Side-chain swaps in a minibinder against a DUF2917 protein

The target, a DUF2917 domain-containing protein from Burkholderiales, had the sequence MNSTHTLPIFQRLQGRASAGVKHQTKAMKKNELLSIARPLGYRIDCLQGGLWITQDGDSRDTLLSAGEHHIADGRTRLIVQALEAGVVRIAARAT

The 64-residue starting binder had the sequence SVIDEIKREMDAAPSEEDGLLFVTSILMNLRFFAEQNGLSKEEALAVKTELHDLLVPGNATEIN

This is the structural model for those sequences.
């Protein structure tokens, strides 16, 4: 039986050394807008509330509820709008 | 044009906030907007890009 306190901690610390990963967590007011000019590979998590996400030239719209995420697969400008007051987490790289 | 009509209505709104909400409501309902205005899929995507160009400067927080 593996100790949960020793081995997983080392693996988490070494995993956090992944190049270029940055996390931002932001509170958003209803209707607030964010933009990402170079969004390819970003991960966007809806932690609370709801988000509407779209990219220029993309006919798809992504709606996120709390606990859902989106990974940007295009290079064009990405727009996020908060559908209600909430919290978003944005990471510059996704796996 | 459809964009010119949208700009006029945005500018005629009671406040800047109401104008921006008018534009974002079109974006959130773009499929229905395109149907009402007889827009092709390609035309609707062009409208989408132009509306984003109206919204983002000065109103969206830029990430990066």
């Amino acid at each position: 039986m593996n100790s949960t306190h020793t081995l997983p901690i080392f693996q988490r610390l070494q995993g956090r050394a992944s190049a270029g990963v940055k996390h931002q967590t932001k509170a958003m007011k209803k209707n607030e807008l964010l933009s990402i000019a170079r969004p390819l590979g970003y991960r966007i998590d809806c932690l609370q509330g709801g988000l509407w996400i779209t990219q220029d030239g993309d006919s798809r719209d992504t709606l996120l509820s709390a606990g859902e995420h989106h990974i940007a697969d295009g290079r064009t400008r990405l727009i996020v709008q908060a559908l209600e007051a909430g919290v978003v987490r944005i990471a510059a790289r996704a796996t | 044009s459809v964009i010119d009509e949208i700009k006029r209505e945005m500018d005629a709104a009671p406040s800047e906030e109401d104008g921006l909400l008018f534009v974002t409501s079109i974006l959130m309902n773009l499929r229905f907007f395109a149907e009402q205005n007889g827009l092709s899929k390609e035309e609707a995507l062009a409208v989408k890009t132009e509306l984003h160009d109206l919204l983002v400067p000065g109103n969206a927080t830029e990430i990066n």

The site comprised target strands bearing Leu33, Trp52, Ile79 and Gln81, and a polar loop from Asp56 to Asp61. Binder helices 2 and 4 lay against this surface, while the binder's tail paired backbones with target Leu33 and Ser35. All structures and changes in binding were computed, and none was measured. Each variant was compared with its parent, the best design up to that point.

The first variant combined p.Leu45Ala, p.Lys48Leu, p.Asn59Ser and p.Glu62Leu and was predicted to be very harmful, with no reliable bound arrangement. Binder Leu45 had rested on the target's polar loop, while Lys48 had hydrogen-bonded to target Thr54 and formed a salt bridge with Asp61. Leucine can make neither bond, a plausible but unisolated cause.

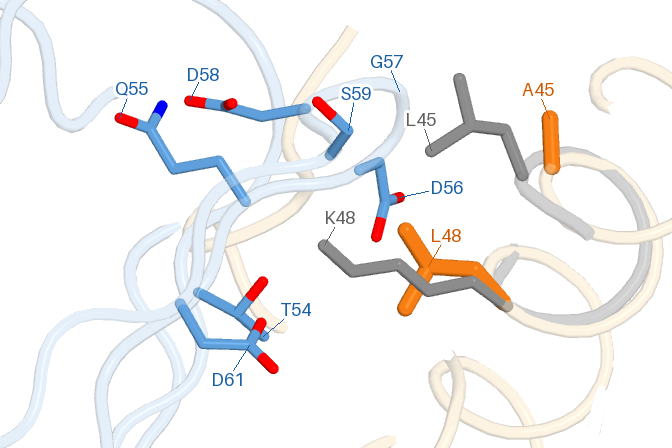
The p.Lys48Leu and p.Leu45Ala swaps are overlaid on the parent's pose near target Thr54 and Asp61, with old side chains gray, new ones orange and target residues blue. These views use one predicted model apiece and draw its polar contacts as dashes; the text goes by what most predictions agree on, which may be fewer bonds.

On its own, p.Leu27Phe came out far behind in the prediction. The leucine, in helix 2, had packed against target Trp52, whereas phenylalanine left the binder without a dependable pose. A broad, rigid ring probably fitted poorly there.

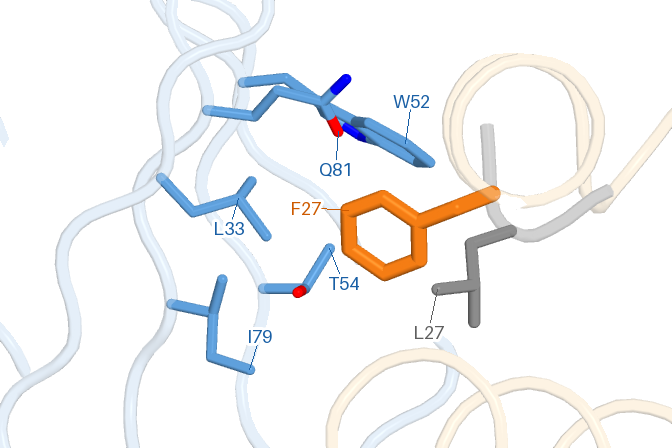
The p.Leu27Phe swap is shown with target Trp52, Ile79 and Gln81.

At the adjacent position, p.Met28Asp was predicted to be severely damaging. Methionine had lain against target Trp52 and Leu83. In a shifted pose, aspartate instead formed a salt bridge with target Lys30 and a hydrogen bond with Asn31, and binder Leu27 left the tryptophan. The new polar bonds apparently could not repay the lost packing.

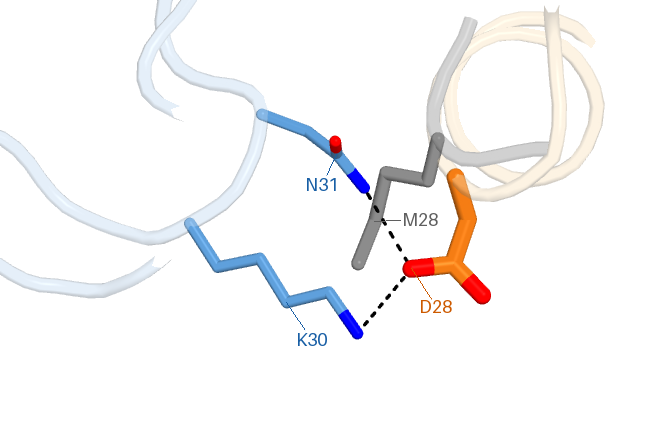
The p.Met28Asp swap appears beside target Lys30 and Asn31, with the old binder laid onto the new pose.

The swap p.Met28Arg came out far ahead in the prediction. Arginine preserved the packing on target Trp52 and Leu83 and added a hydrogen bond to Gln81. Its long stem could presumably stand in for methionine while its charged tip reached a polar partner. This variant became the parent.

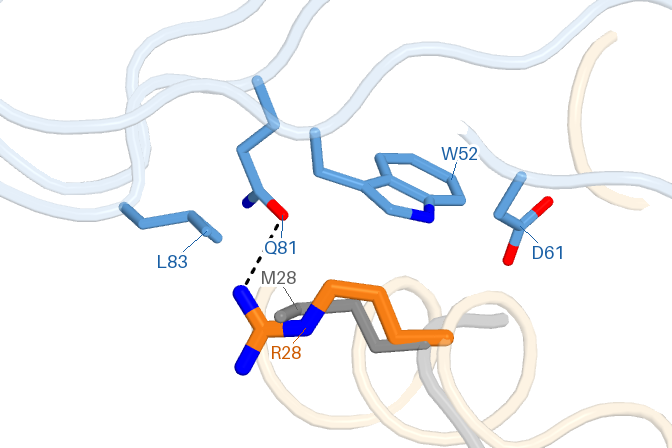
The p.Met28Arg swap is shown with target Trp52, Gln81 and Leu83.

Together, p.Leu21Asp, p.Leu45Ile, p.Asp53Glu and p.Ala60Arg were predicted to be highly harmful, and no convincing complex formed. Binder Leu21 had touched target Asn31, Asp53 had paired with target Arg77, and Ala60 had sat against target Leu33 and Leu34. Arginine may have crowded that last spot, although any of the swaps could have contributed.

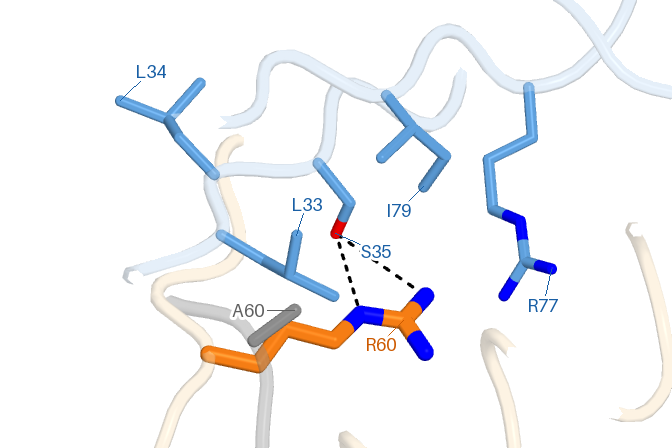
The p.Ala60Arg swap is shown near target Leu33, Leu34 and Ser35.

A variant carrying p.Arg28Ser, p.Asp53Ser, p.Glu62Asp and p.Asn64Tyr fell far behind in the prediction and could not be placed reliably. Serine was probably too short to cover target Trp52 from position 28, and at position 53 it offered no charge to target Arg77.

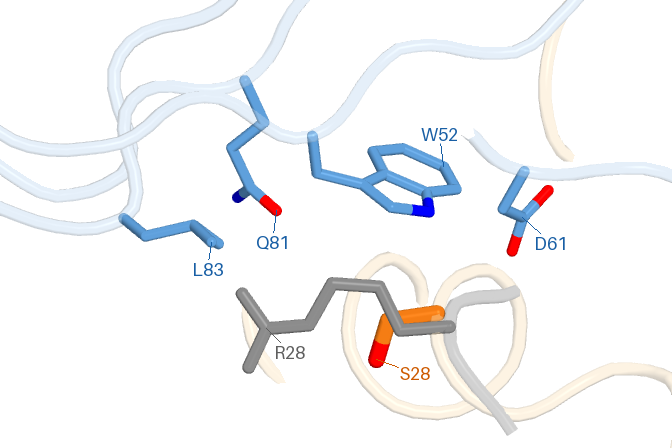
The p.Arg28Ser swap is overlaid on the parent's pose beside target Trp52, Gln81 and Leu83.

The set p.Leu27Phe, p.His52Lys, p.Thr61Leu and p.Glu62Leu was predicted to be very damaging, leaving the pose unresolved. Binder His52 had hydrogen-bonded to target Asp56 and packed on Ile79, and binder Thr61 had shared in the backbone pairing. Because phenylalanine at 27 had already been damaging alone, little could be inferred about the other swaps.

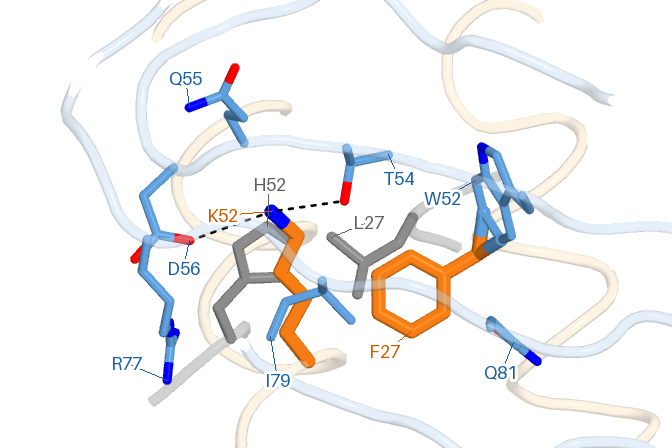
The p.His52Lys and p.Leu27Phe swaps are shown with target Trp52, Asp56 and Ile79.

The combination of p.Met10Lys, p.Glu16Lys, p.Leu27Ala and p.Glu50Gln was predicted to be helpful. Only position 27 touched the target consistently, and alanine still reached target Trp52. Binder Thr49 gained packing on target Asp56 and a hydrogen bond to the Gly57 backbone, and binder Val56 met target Ile79, although Arg28 lost target Leu83. The smaller residue may have let the helices settle differently, but the other swaps also made the binder more positive. All four passed into the new parent.

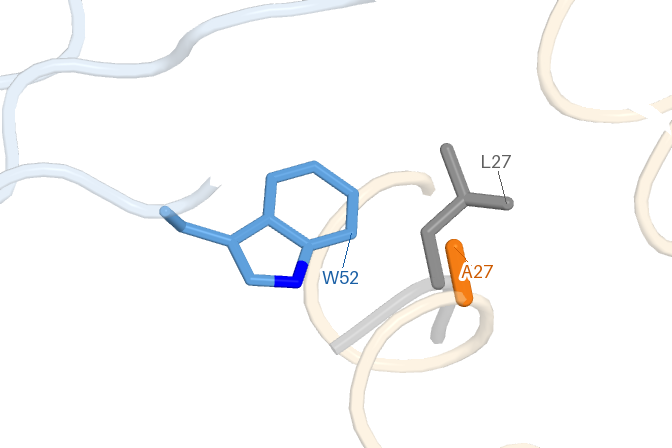
The p.Leu27Ala swap is shown with target Trp52.

With p.Leu21Met, p.Val56Pro, p.Ala60Leu and p.Glu62Arg, the binder came out far behind in the prediction and had no trustworthy pose. Binder Val56 had packed on target Ser35, Arg77 and Ile79. Proline might have distorted helix 4 there, or leucine might have been too bulky at position 60.

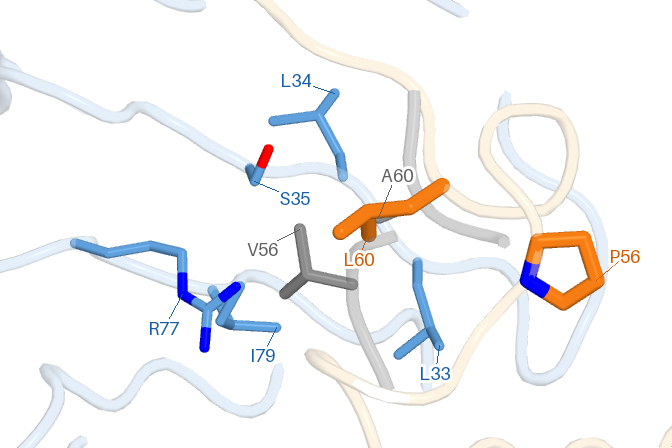
The p.Ala60Leu and p.Val56Pro swaps are shown with target Leu33, Ser35 and Ile79.

The swaps p.Glu9Arg, p.Ala46Val and p.Leu55Met were jointly predicted to be advantageous. Positions 9 and 46 made no lasting target contact. In helix 4, Leu55 had touched only target Leu33, whereas the longer, flexible methionine also reached Trp52 and Ile79. Binder Thr24 gained a hydrogen bond to target Gln81, and Arg28 recovered target Leu83. Fuller coverage of this hydrophobic patch was a likely explanation, though methionine was not tested alone. The variant became the parent.

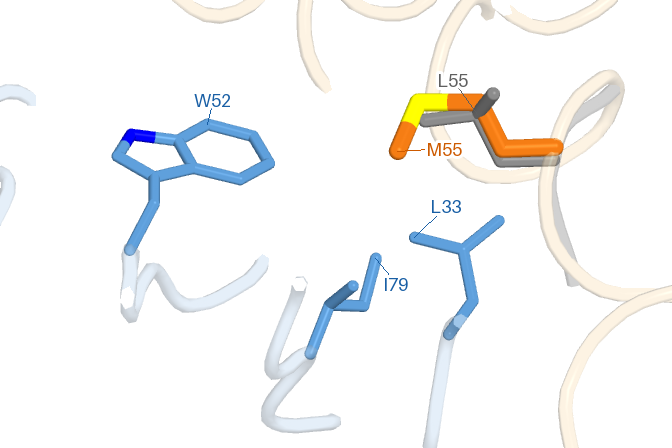
The p.Leu55Met swap is shown with target Leu33, Trp52 and Ile79.

Combining p.His52Phe, p.Asp53Tyr, p.Ala60Val and p.Glu62Asn was predicted to be extremely harmful, and the binder's placement became uncertain. Phenylalanine could not reproduce histidine's hydrogen bond to target Asp56, nor tyrosine the salt bridge to target Arg77. Valine also added bulk at position 60, so the cause remained open.

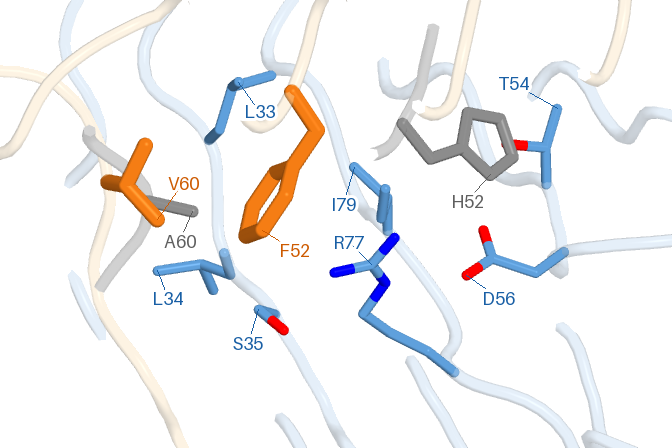
The p.His52Phe and p.Ala60Val swaps are shown with target Leu33, Asp56 and Ile79.

The single swap p.Val56Ala was predicted to be tolerated, with essentially no change. Alanine kept the contact with target Ile79 but lost Ser35, while binder His52 gained packing on target Thr54, Gln55 and Asp56. The valine's extra bulk thus seemed dispensable, but the parent was retained.

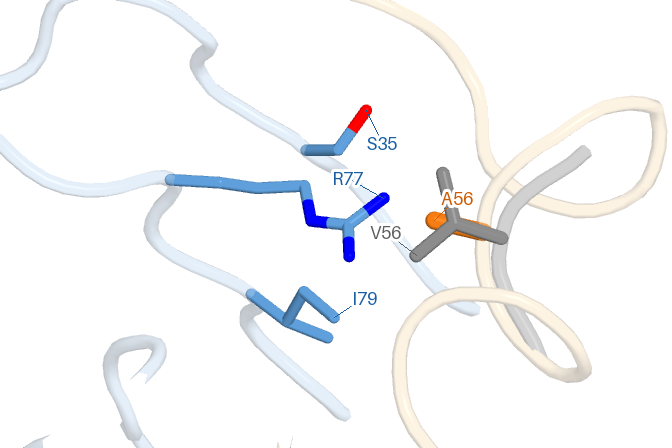
The p.Val56Ala swap is shown with target Ser35, Arg77 and Ile79.

The prediction put p.Arg28Tyr, p.Lys48Tyr, p.Asp53Leu and p.Ile63Met far behind as a group, without a credible complex. These swaps removed the charges that had paired with target Asp61 and Arg77 and altered the packing on target Trp52. They also replaced the tail's branched Ile63, which had nestled among target Lys26, Leu34, Ile36 and Ile90. No single loss could be blamed.

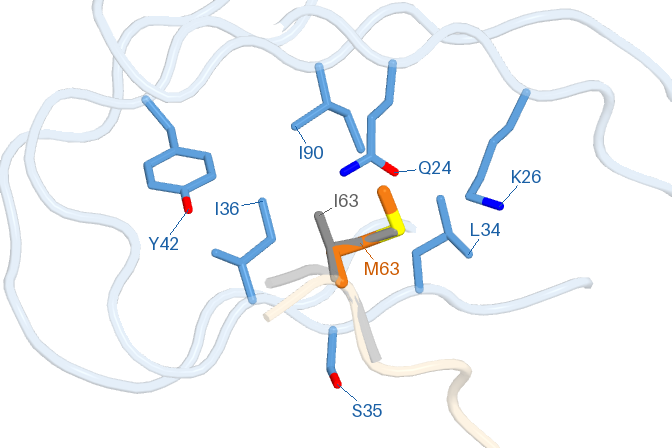
The p.Ile63Met swap is shown with target Lys26, Leu34, Ile36 and Ile90.

A variant with p.Arg28Glu, p.Met55Phe, p.Ile63Met and p.Asn64Tyr was predicted to be severely harmful and found no dependable pose. Binder Asn64 had only grazed the target, but Arg28, Met55 and Ile63 had all packed on hydrophobic residues. Glutamate, like aspartate earlier, may have suited the surface at target Trp52 poorly, and phenylalanine lacked methionine's flexibility.

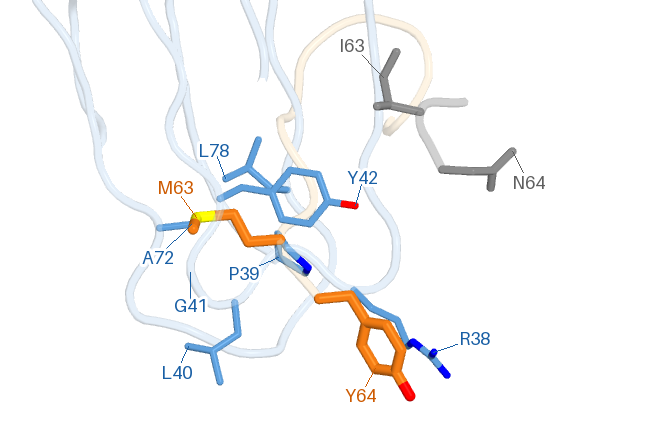
The p.Ile63Met and p.Asn64Tyr swaps are overlaid on the parent's pose near target Arg38, Pro39 and Tyr42.

The swaps p.Thr24Trp, p.Ala27Arg, p.Leu45Pro and p.Lys48Gly came out behind in the prediction, although a bound pose survived. Tryptophan kept the hydrogen bond to target Gln81 and added packing on Ile79. Arginine abandoned target Trp52 for Thr54 and the backbone of Asp58 and Arg60, and proline touched target Gly57 instead of Ser59. Glycine forfeited all of the lysine's contacts, while binder Met55 lost target Trp52 and Ile79. These losses seemingly outweighed the gains.

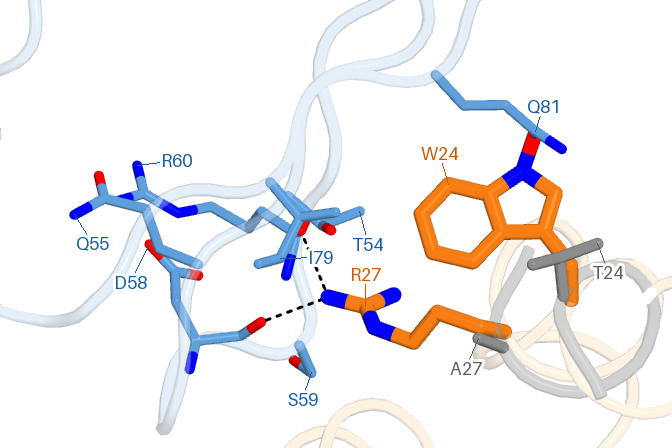
The p.Thr24Trp and p.Ala27Arg swaps are shown with target Thr54, Asp58, Ile79 and Gln81.

Introducing p.Asp53Leu, p.Ala60Phe and p.Glu62Gly was predicted to be highly damaging, with no well-defined complex. Leucine could not form the salt bridge to target Arg77, and phenylalanine put a large ring where a methyl group had met target Leu33 and Leu34. Glycine may also have loosened the tail.

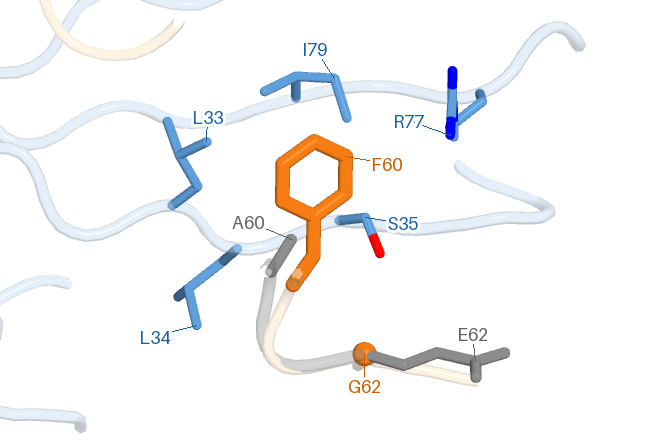
The p.Ala60Phe and p.Glu62Gly swaps are shown with target Leu33, Leu34 and Ser35.

By itself, p.Thr49Val was predicted to be harmless but of no benefit. The similarly shaped valine still packed on target Asp56 but lacked the hydrogen bond to the Gly57 backbone, suggesting that this bond contributed little. The parent was kept.

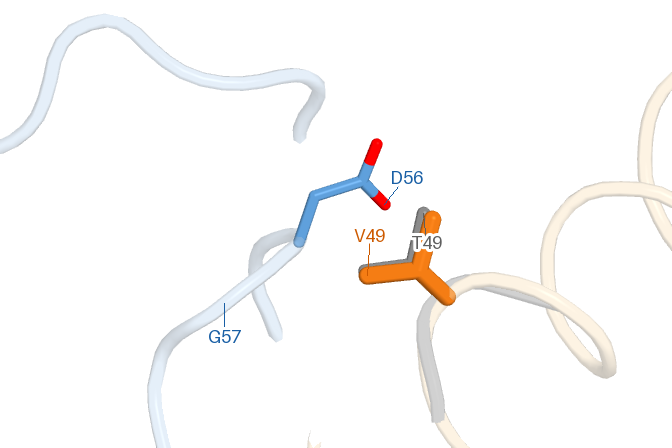
The p.Thr49Val swap is shown with target Asp56 and Gly57.

The best design came out far ahead of the start in the prediction, with a confidently modelled interface. It carried p.Glu9Arg, p.Met10Lys, p.Glu16Lys, p.Leu27Ala, p.Met28Arg, p.Ala46Val, p.Glu50Gln and p.Leu55Met, giving the sequence SVIDEIKRRKDAAPSKEDGLLFVTSIARNLRFFAEQNGLSKEEALVVKTQLHDLMVPGNATEIN

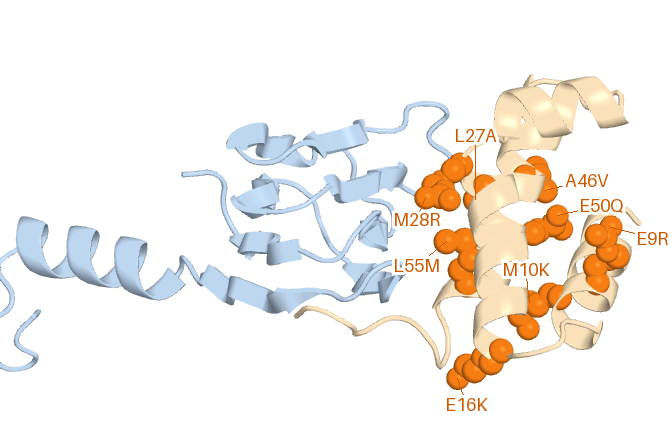
The final complex is shown with the target pale blue, the binder pale orange and side chains that differ from the start as orange spheres.

Overall, the predictions favored a binder that covered target Trp52 and its hydrophobic neighbors. The clearest preference was for arginine at binder position 28, whose packing persisted although its bond to target Gln81 did not. Small alanine at 27 and flexible methionine at 55 also suited this patch, though each arrived with other swaps. Aspartate at 28 and phenylalanine at 27 were the clearest choices to avoid.

Around the patch, the favored designs kept binder Lys48, His52 and Asp53 as polar partners for target Asp61, Asp56 and Arg77, respectively. They also kept the tail's backbone pairing through Thr61 and Ile63, with a small residue at 60 and a branched hydrophobic one at 63. Every variant that altered these positions was predicted to bind less well, but always with several swaps at once, so their individual importance remained an inference. Positions 49 and 56 were more forgiving, accepting valine and alanine, respectively.